Substitutions in a minibinder against an FCD domain-containing protein

The target is an FCD domain-containing protein from an Actinomycetota bacterium.

Target sequence: MTTSEGAHATEPDPMLLLAGLGRQQVRPTTAHEFVRESLRRGILTGLLPGGSQLGQSQIAESLGVSTTPVREALRDLASEGLIDFDAYRTASVHLPTAEELNEVYNLRQMLESYAVSTMVPLVTEQRLKEAERIQDLMESETDTAEWLILNAEFHAILTGACQSPKLENFLATLRASVALYVGMAIRTDPNRQIESNREHRELLAACRNRDIARAVEVTRAHMDPARDLVESALLSQLG

Starting minibinder: DDRKYSFGSFNFLVKLMKQVIEFFDDEDDEDVKELKKLLKKFRNSNDTNSDEVRYLRRRIVELFKRLLEKLFKNQ

A model of the two together, with the target as the first chain:
């Protein structure tokens, strides 16, 4: 695998980064799933930044597959809000306006608050220990992309206590729609990552005390600074 | 904002509306009924622009907020 030598503002070659992600995928099943998960990982970790154009032939070549599974994967990712197609059917990583991002983030905040209020009386000690294990990994993680993967896992472990696949799918959709910008914002201000780790510990404590009101309060407070940082980073990129 | 509108944005909004309708699962609720009406209108549109997409997003957010408020008050 060859990486770009970008030590300045120039973006690394997305196709080289994608090829690396594909080679690291541990359990591929079908070509379609392999492509979809490779692309999703690249988008969610920020390695394929918003607005990046994604050529079907280039993806196929980089991942060692035909173009059919690539088209199918891109269609799936578009339905998740991660990919846009223009009038010429060129795929690109979605790049929202600041208004769009704020609206989606507000929906996420509302749904996360509901999910937290529901899960606190249901979450088991075993599930809390699992979330704590993930949080321990997060606090030693220096790679922002890996931290974001672990962050999604931490929250999903907790909200999974609701035992509601519809809720988890809904949360996953909203979380994915903003993930690429959260990575950018955290790389710009690493203190946000440190504060998020502290806030996760406060959430875990609220869960152990079965304190629904506190857990909801912590969740809302946790999301407000993240939203502001993402919005600022996006506005800076636009210009 | 003059950014070109795309199929990804349509698909996301369609998915979002379906997920809200499925999650609340209350065919008698007026806000759920309005979401179903919006879903039909959105999927039957031959031409959707950035202003229409912005309107739909704001409407979905408003209806979702009202549905969640009802849910919390029932607790």
């Amino acid at each position: 695998m060859t990486t770009s030598e970008g030590a300045h503002a120039t973006e690394p070659d997305p196709m080289l980064l994608l090829a690396g992600l594909g080679r690291q995928q541990v359990r591929p099943t079908t070509a379609h799933e392999f492509v979809r998960e490779s692309l999703r990982r690249g988008i969610l970790t920020g390695l394929l930044p918003g607005g990046s154009q994604l050529g079907q032939s280039q993806i196929a070549e980089s991942l060692g597959v035909s173009t059919t599974p690539v088209r199918e994967a891109l269609r799936d990712l578009a339905s998740e809000g991660l990919i846009d197609f223009d009038a010429y059917r060129t795929a690109s990583v979605h790049l929202p306006t600041a208004e769009e991002l704020n609206e989606v983030y507000n929906l996420r905040q509302m749904l996360e608050s509901y999910a937290v209020s529901t899960m606190v009386p249901l979450v088991t000690e075993q599930r809390l220990k699992e979330a704590e294990r993930i949080q321990d990994l997060m606090e030693s993680e220096t790679d922002t992309a890996e931290w974001l993967i672990l962050n999604a896992e931490f929250h999903a472990i907790l909200t999974g206590a609701c035992q509601s696949p519809k809720l988890e799918n809904f949360l996953a959709t909203l979380r994915a729609s903003v993930a690429l910008y959260v990575g950018m914002a955290i790389r710009t201000d690493p203190n946000r990552q440190i504060e998020s780790n502290r806030e996760h510990r406060e959430l875990l404590a609220a869960c152990r005390n079965r304190d629904i009101a506190r857990a909801v309060e912590v969740t809302r407070a946790h999301m407000d600074p993240a939203r502001d940082l993402v919005e600022s980073a996006l506005l800076s990129q636009l210009g | 904002d003059d950014r070109k509108y795309s199929f990804g944005s349509f698909n996301f909004l369609v998915k979002l509306m379906k997920q809200v309708i499925e999650f609340f699962d209350d065919e008698d609720d007026e806000d759920v009924k309005e979401l179903k009406k919006l879903l039909k209108k959105f999927r039957n549109s031959n031409d959707t622009n950035s202003d229409e997409v912005r309107y739909l997003r704001r409407r979905i957010v408003e209806l979702f907020k009202r549905l969640l408020e009802k849910l919390f008050k029932n607790q």

All structures and binding effects here come from computation rather than measurement.

Trial 1 applies G8A+N11E+F12H+L68D to the starting binder, and computed binding drops sharply. The variant cannot be placed reliably on the target, so its contacts are unknown. Binder F12 originally lies against target E80, G81, T173 and S177, and binder L68 against target M110. A charged aspartate plausibly suits that methionine poorly, but any of the four changes could contribute. The start remains the working design.

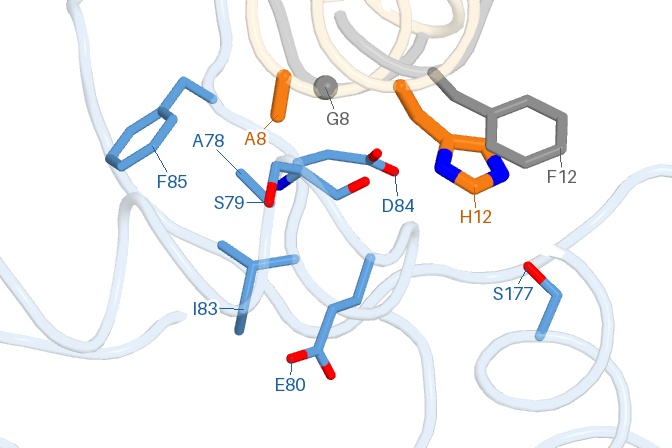
F12H and G8A near target E80, F85 and S177, with old side chains gray, new ones orange and target residues blue. Here and below, any dashes link polar atoms that lie close in one sampled model; the text follows the consensus of the predictions, so the two can differ.

With Q19K+R57A+L71I+F72L in trial 2, predicted binding is much weaker, and no dependable pose emerges. In the working design, binder Q19 hydrogen bonds to target T173 and the N169 backbone, R57 forms a salt bridge with target E103, and L71 and F72 rest on target Y114. Alanine cannot keep the salt bridge, which may explain part of the loss.

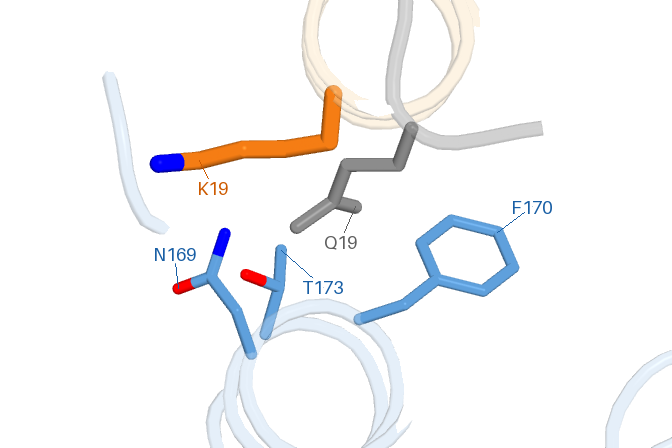
Q19K beside target N169, F170 and T173.

Trial 3, K15L+Q19I+R57L+V61I, is far inferior by the score, with its placement uncertain. Binder K15 only grazes the target to begin with, while V61 meets target E103 and L107. The hydrocarbon side chains at binder 19 and 57 can supply neither the hydrogen bonds nor the salt bridge, a possible cost.

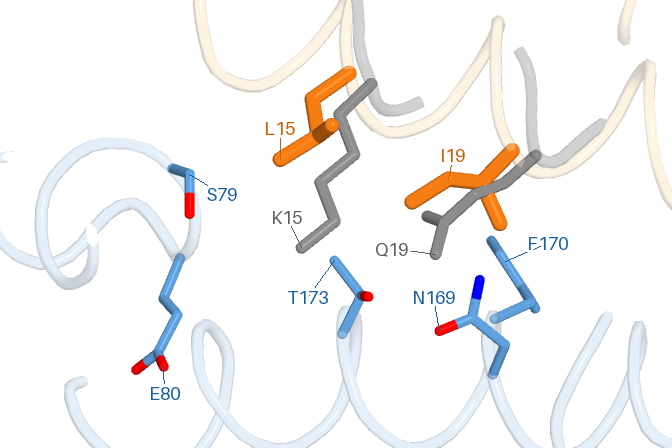
Q19I and K15L near target S79, E80, N169 and T173.

R3K+K15I, in trial 4, sends computed binding steeply down and leaves the pose unresolved. Binder R3 has no consistent target contact, and K15 only brushes target S79, E80 and T173. These contacts do not explain so large a loss.

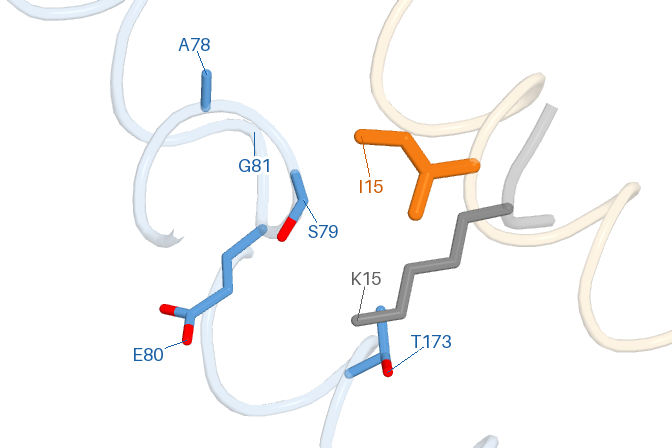
K15I near target S79, E80 and T173.

Trial 5 tests D2S+K15I, and predicted binding is again much weaker, without a trustworthy pose. Binder D2 has no stable contact to lose. The shared K15I may be unfavorable in this background, though it is not tested alone.

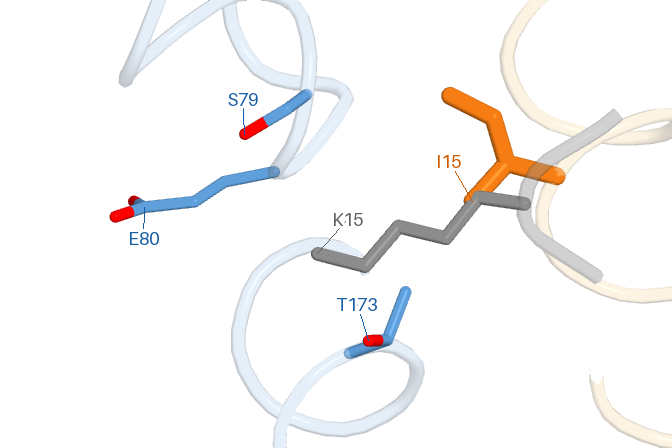
K15I with target S79, E80 and T173.

For S6A+F12M+R58K+F64D in trial 6, computed binding falls a long way and the binder's position is unclear. Binder S6 and R58 have only marginal contacts, and methionine keeps position 12 hydrophobic. Binder F64, however, sits against target L107 and F170, nonpolar neighbors that probably offer an aspartate little in return for shedding water.

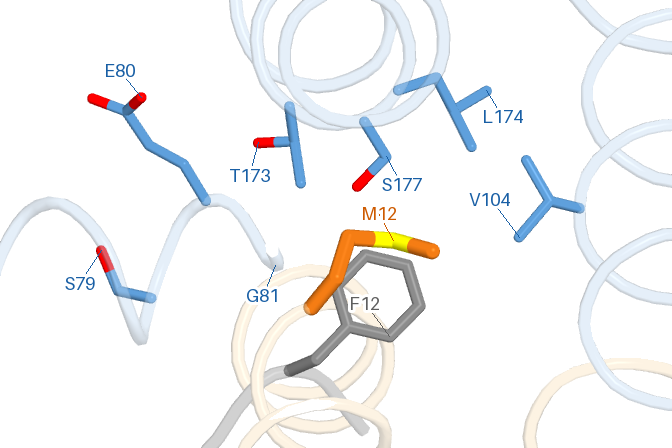
F12M near target E80, G81, T173 and S177.

Trial 7 brings R3F+K15D+R57M+K65F, which is far inferior by the score and yields no reliable complex. Binder K65 originally just reaches target M110. Methionine at binder 57 gives up the charge pairing with target E103, and aspartate at 15 could be repelled by target E80. Neither effect is isolated.

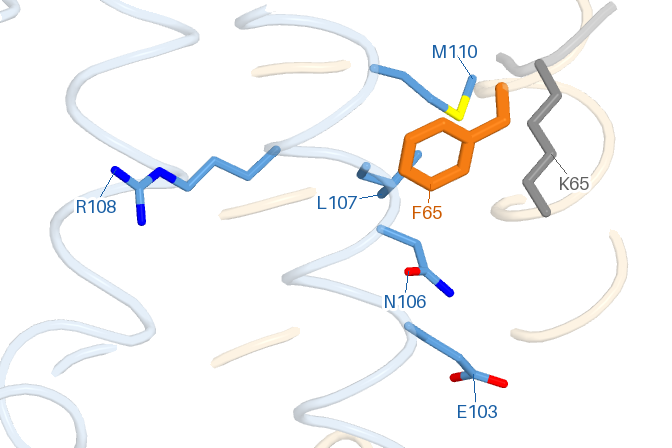
K65F near target L107 and M110, with the variant laid onto the earlier design's pose.

Predicted binding is much weaker with F12M+R57E+V61S+L71Y in trial 8, and the pose is uncertain. Glutamate at binder 57 would face target E100 and E103 with a like charge, while serine at 61 offers less nonpolar surface to target L107. The start is still the working design.

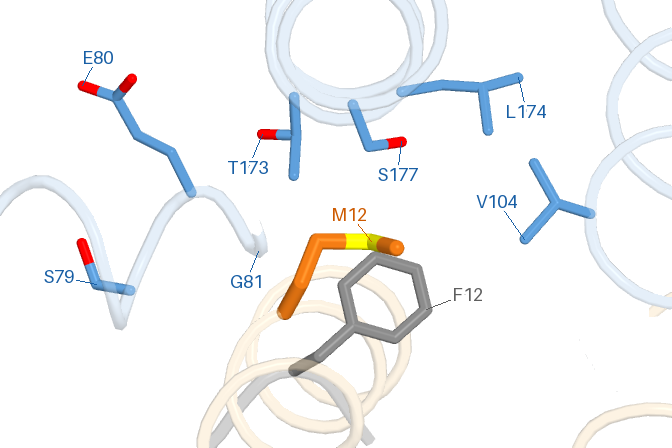
F12M beside target E80, G81, T173 and S177.

Trial 9 introduces F12A+R54K+L71F+F72L, and computed binding goes up greatly. The binder shifts, and its small A12 only skims the surface that F12 covered. In the third helix, F71 leaves target Y114 for K166, L167 and F170, while L72 keeps Y114 and adds M110 and L111. Position 54 makes no lasting contact either way.

In the binder's first helix, L13 gains target V104 and L107, and L16 gains T173. Binder Q19 loses its bond to the target N169 backbone, F23 leaves L167, and F64 leaves F170. Redistributing bulk seems to seat the helices better on this hydrophobic surface, although no single substitution can take the credit. All four enter the working design.

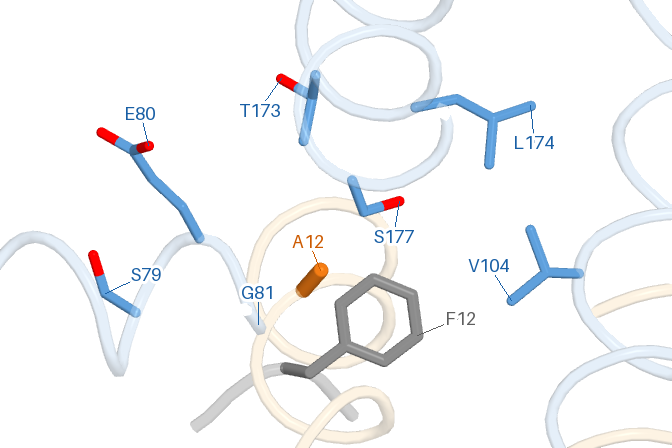
F12A near target E80, G81, T173 and S177.

L68A+L72F, in trial 10, makes predicted binding much weaker, with no convincing placement. Alanine shortens the binder side chain that meets target M110, and phenylalanine returns a rigid ring to where L72 fits among target M110, L111 and Y114. Either a gap or crowding could be responsible.

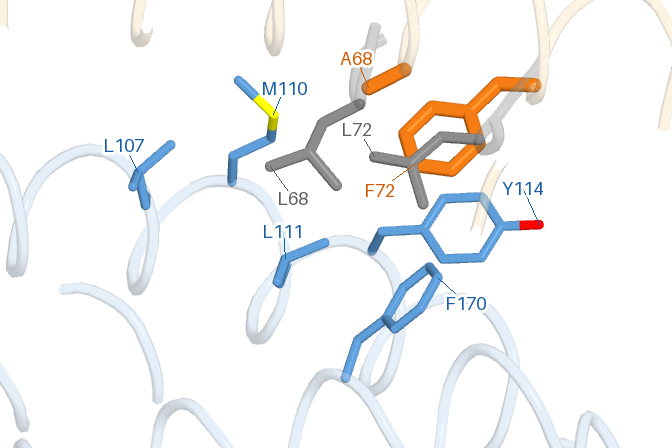
L72F and L68A near target M110, L111 and Y114, with the variant laid onto the earlier design's pose.

Trial 11, D2E+L13M, is inferior by the score. Binder position 2 still has no regular target partner. M13 keeps target L107 but loses V104, while binder S9 picks up target E100. Leucine's shape may suit this spot better, and it stays.

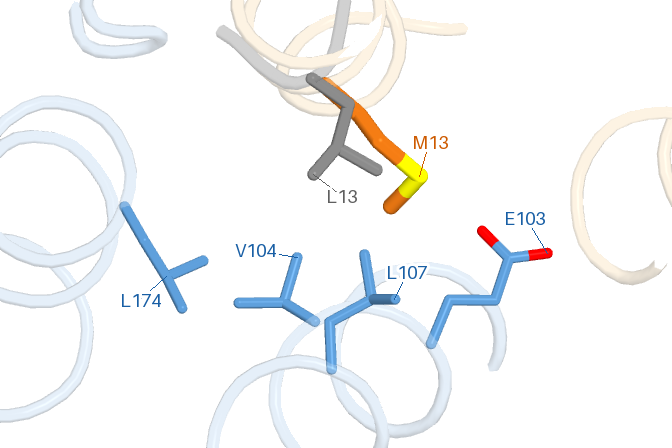
L13M near target V104 and L107.

In trial 12, L13V+Q75S lowers computed binding drastically, and no firm pose is found. Valine may be too short to span target V104 and L107 as binder L13 does. At the binder's end, Q75 lies on target Y114 and hydrogen bonds to S164, both possibly beyond a serine's reach.

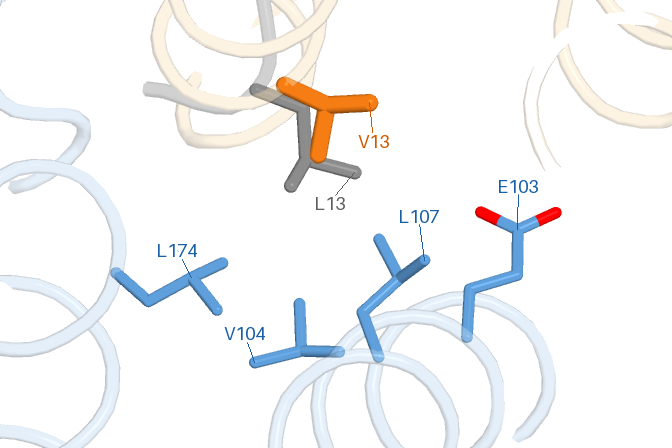
L13V beside target V104 and L107.

With S9G+L13I in trial 13, predicted binding is essentially unchanged. Binder S9 has hydrogen bonds to target H94 and Y181, whereas G9 merely grazes E100. Binder I13 holds target L107 but not V104. The contacts do not explain why these losses cost so little, and the working design stays as it is.

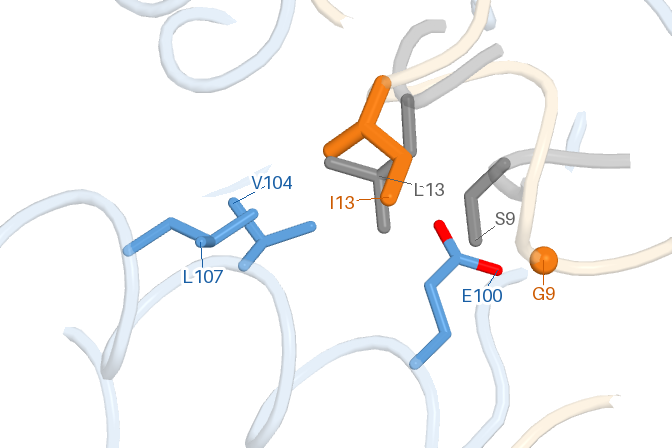
S9G and L13I near target E100, V104 and L107, with the old binder laid onto the new pose.

Trial 14 makes F23Y+F64L, and the variant is superior by the score. Both binder positions keep their partners, Y23 against target K166 and L64 against L107. The pose moves, bringing binder L16 to target L174 and L68 to L111, while L13 leaves V104 and L107 and L16 leaves T173. The smaller leucine may let the helices settle differently, and tyrosine may suit a partly exposed site beside lysine. Both are carried forward.

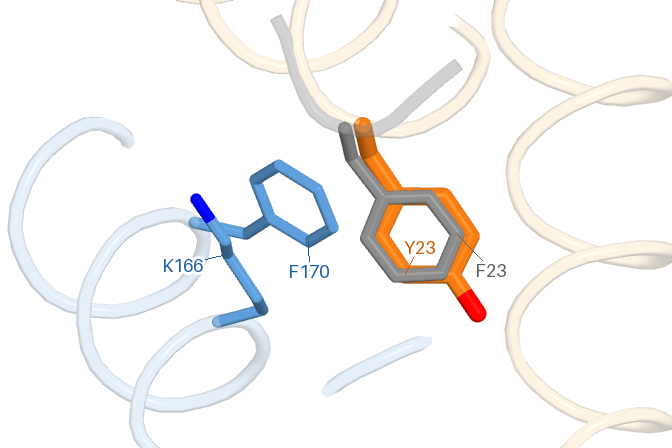
F23Y near target K166 and F170.

Computed binding goes far down with K15L+R57E+L68E+E69K in trial 15, leaving no credible pose. In the working design, binder K15 touches target T173 and E69 touches M110. The likelier problems are glutamate at binder 68, where leucine nestles among target M110, L111 and F170, and the charge reversal at 57 opposite target E103.

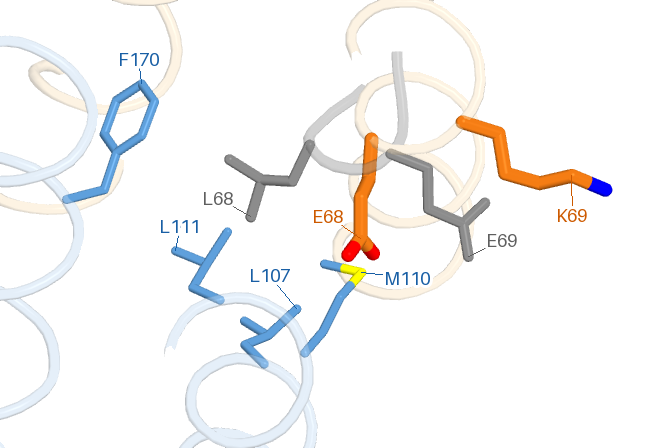
L68E and E69K near target M110, L111 and F170, with the variant laid onto the earlier design's pose.

Trial 16, N11P+V61Y, leaves computed binding about level. Binder P11 trades a hydrogen bond to the target A78 backbone for packing against G81 and H94. Binder Y61 keeps target E103, adds L107 and hydrogen bonds to N106. As the pose adjusts, binder K15 meets target S79 and R57 gains a salt bridge to E99. Gains and losses may cancel, and neither substitution is kept.

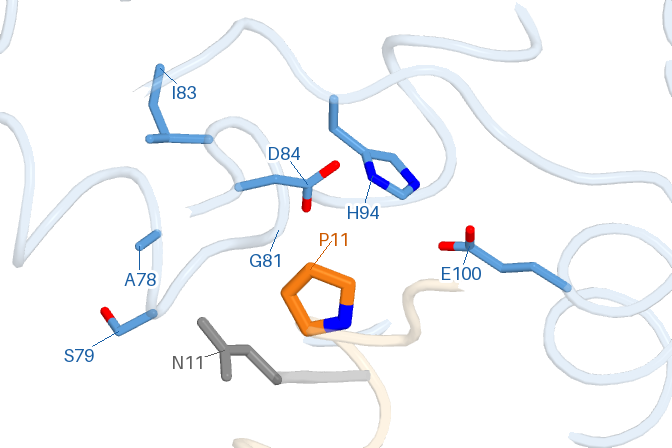
N11P near target A78, G81 and H94.

For K15I+V61Y in trial 17, predicted binding is stronger. Binder I15 rests on target T173 as lysine did, and Y61 again covers target E103 and L107 while bonding to N106. The pose shifts and the binder's opening loop gains contacts: F7 meets target L148, and G8 and S9 hydrogen bond to the backbones of L44 and H94. Tyrosine's reach and hydroxyl plausibly help, but its share is not isolated. K15I accompanied large losses in the starting binder, so its effect may depend on its surroundings. Both join the working design.

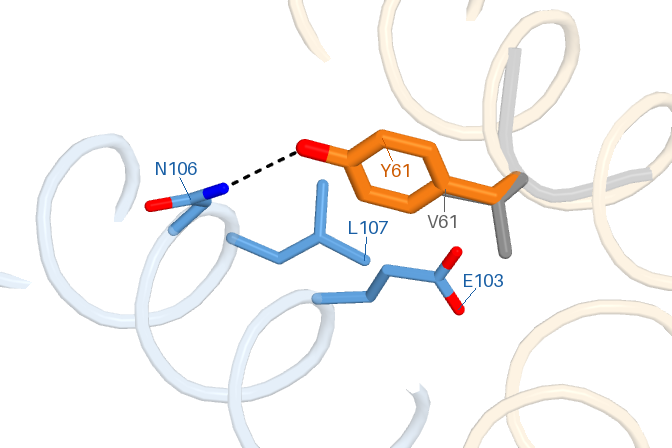
V61Y near target E103, N106 and L107, with the old binder laid onto the new pose.

This is the best design overall, carrying F12A+K15I+F23Y+R54K+V61Y+F64L+L71F+F72L. Its predicted binding is much stronger than the start's, and its interface is modelled with confidence.

Final minibinder: DDRKYSFGSFNALVILMKQVIEYFDDEDDEDVKELKKLLKKFRNSNDTNSDEVKYLRRRIYELLKRLLEKFLKNQ

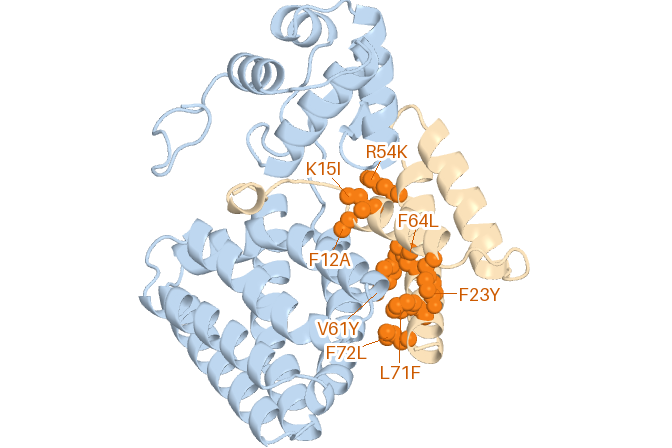
The final complex, with the target pale blue, the binder pale orange and side chains that differ from the start as orange spheres.

The predictions favor a well-fitted hydrophobic core over target L107, M110, L111, Y114, L167, F170 and L174. The binder supplies it with leucines at 16, 68 and 72, valine at 20 and phenylalanine at 71. Bigger is not always favored, since the gains include alanine at 12 and leucine at 64, each alongside other changes. In the binder's opening loop, F7 lies on target L148 and I149 and F10 on L44 and L82, with backbone hydrogen bonds nearby.

Around that core, the models favor polar groups with partners: binder R57 with target E99 and E103, Y61 with N106, Q19 with T173, and Q75 with S164. They argue against acidic residues at binder 64 or 68, removing the positive charge at 57, and shortening 13, 68 or 75, though each of these was tried only in combination.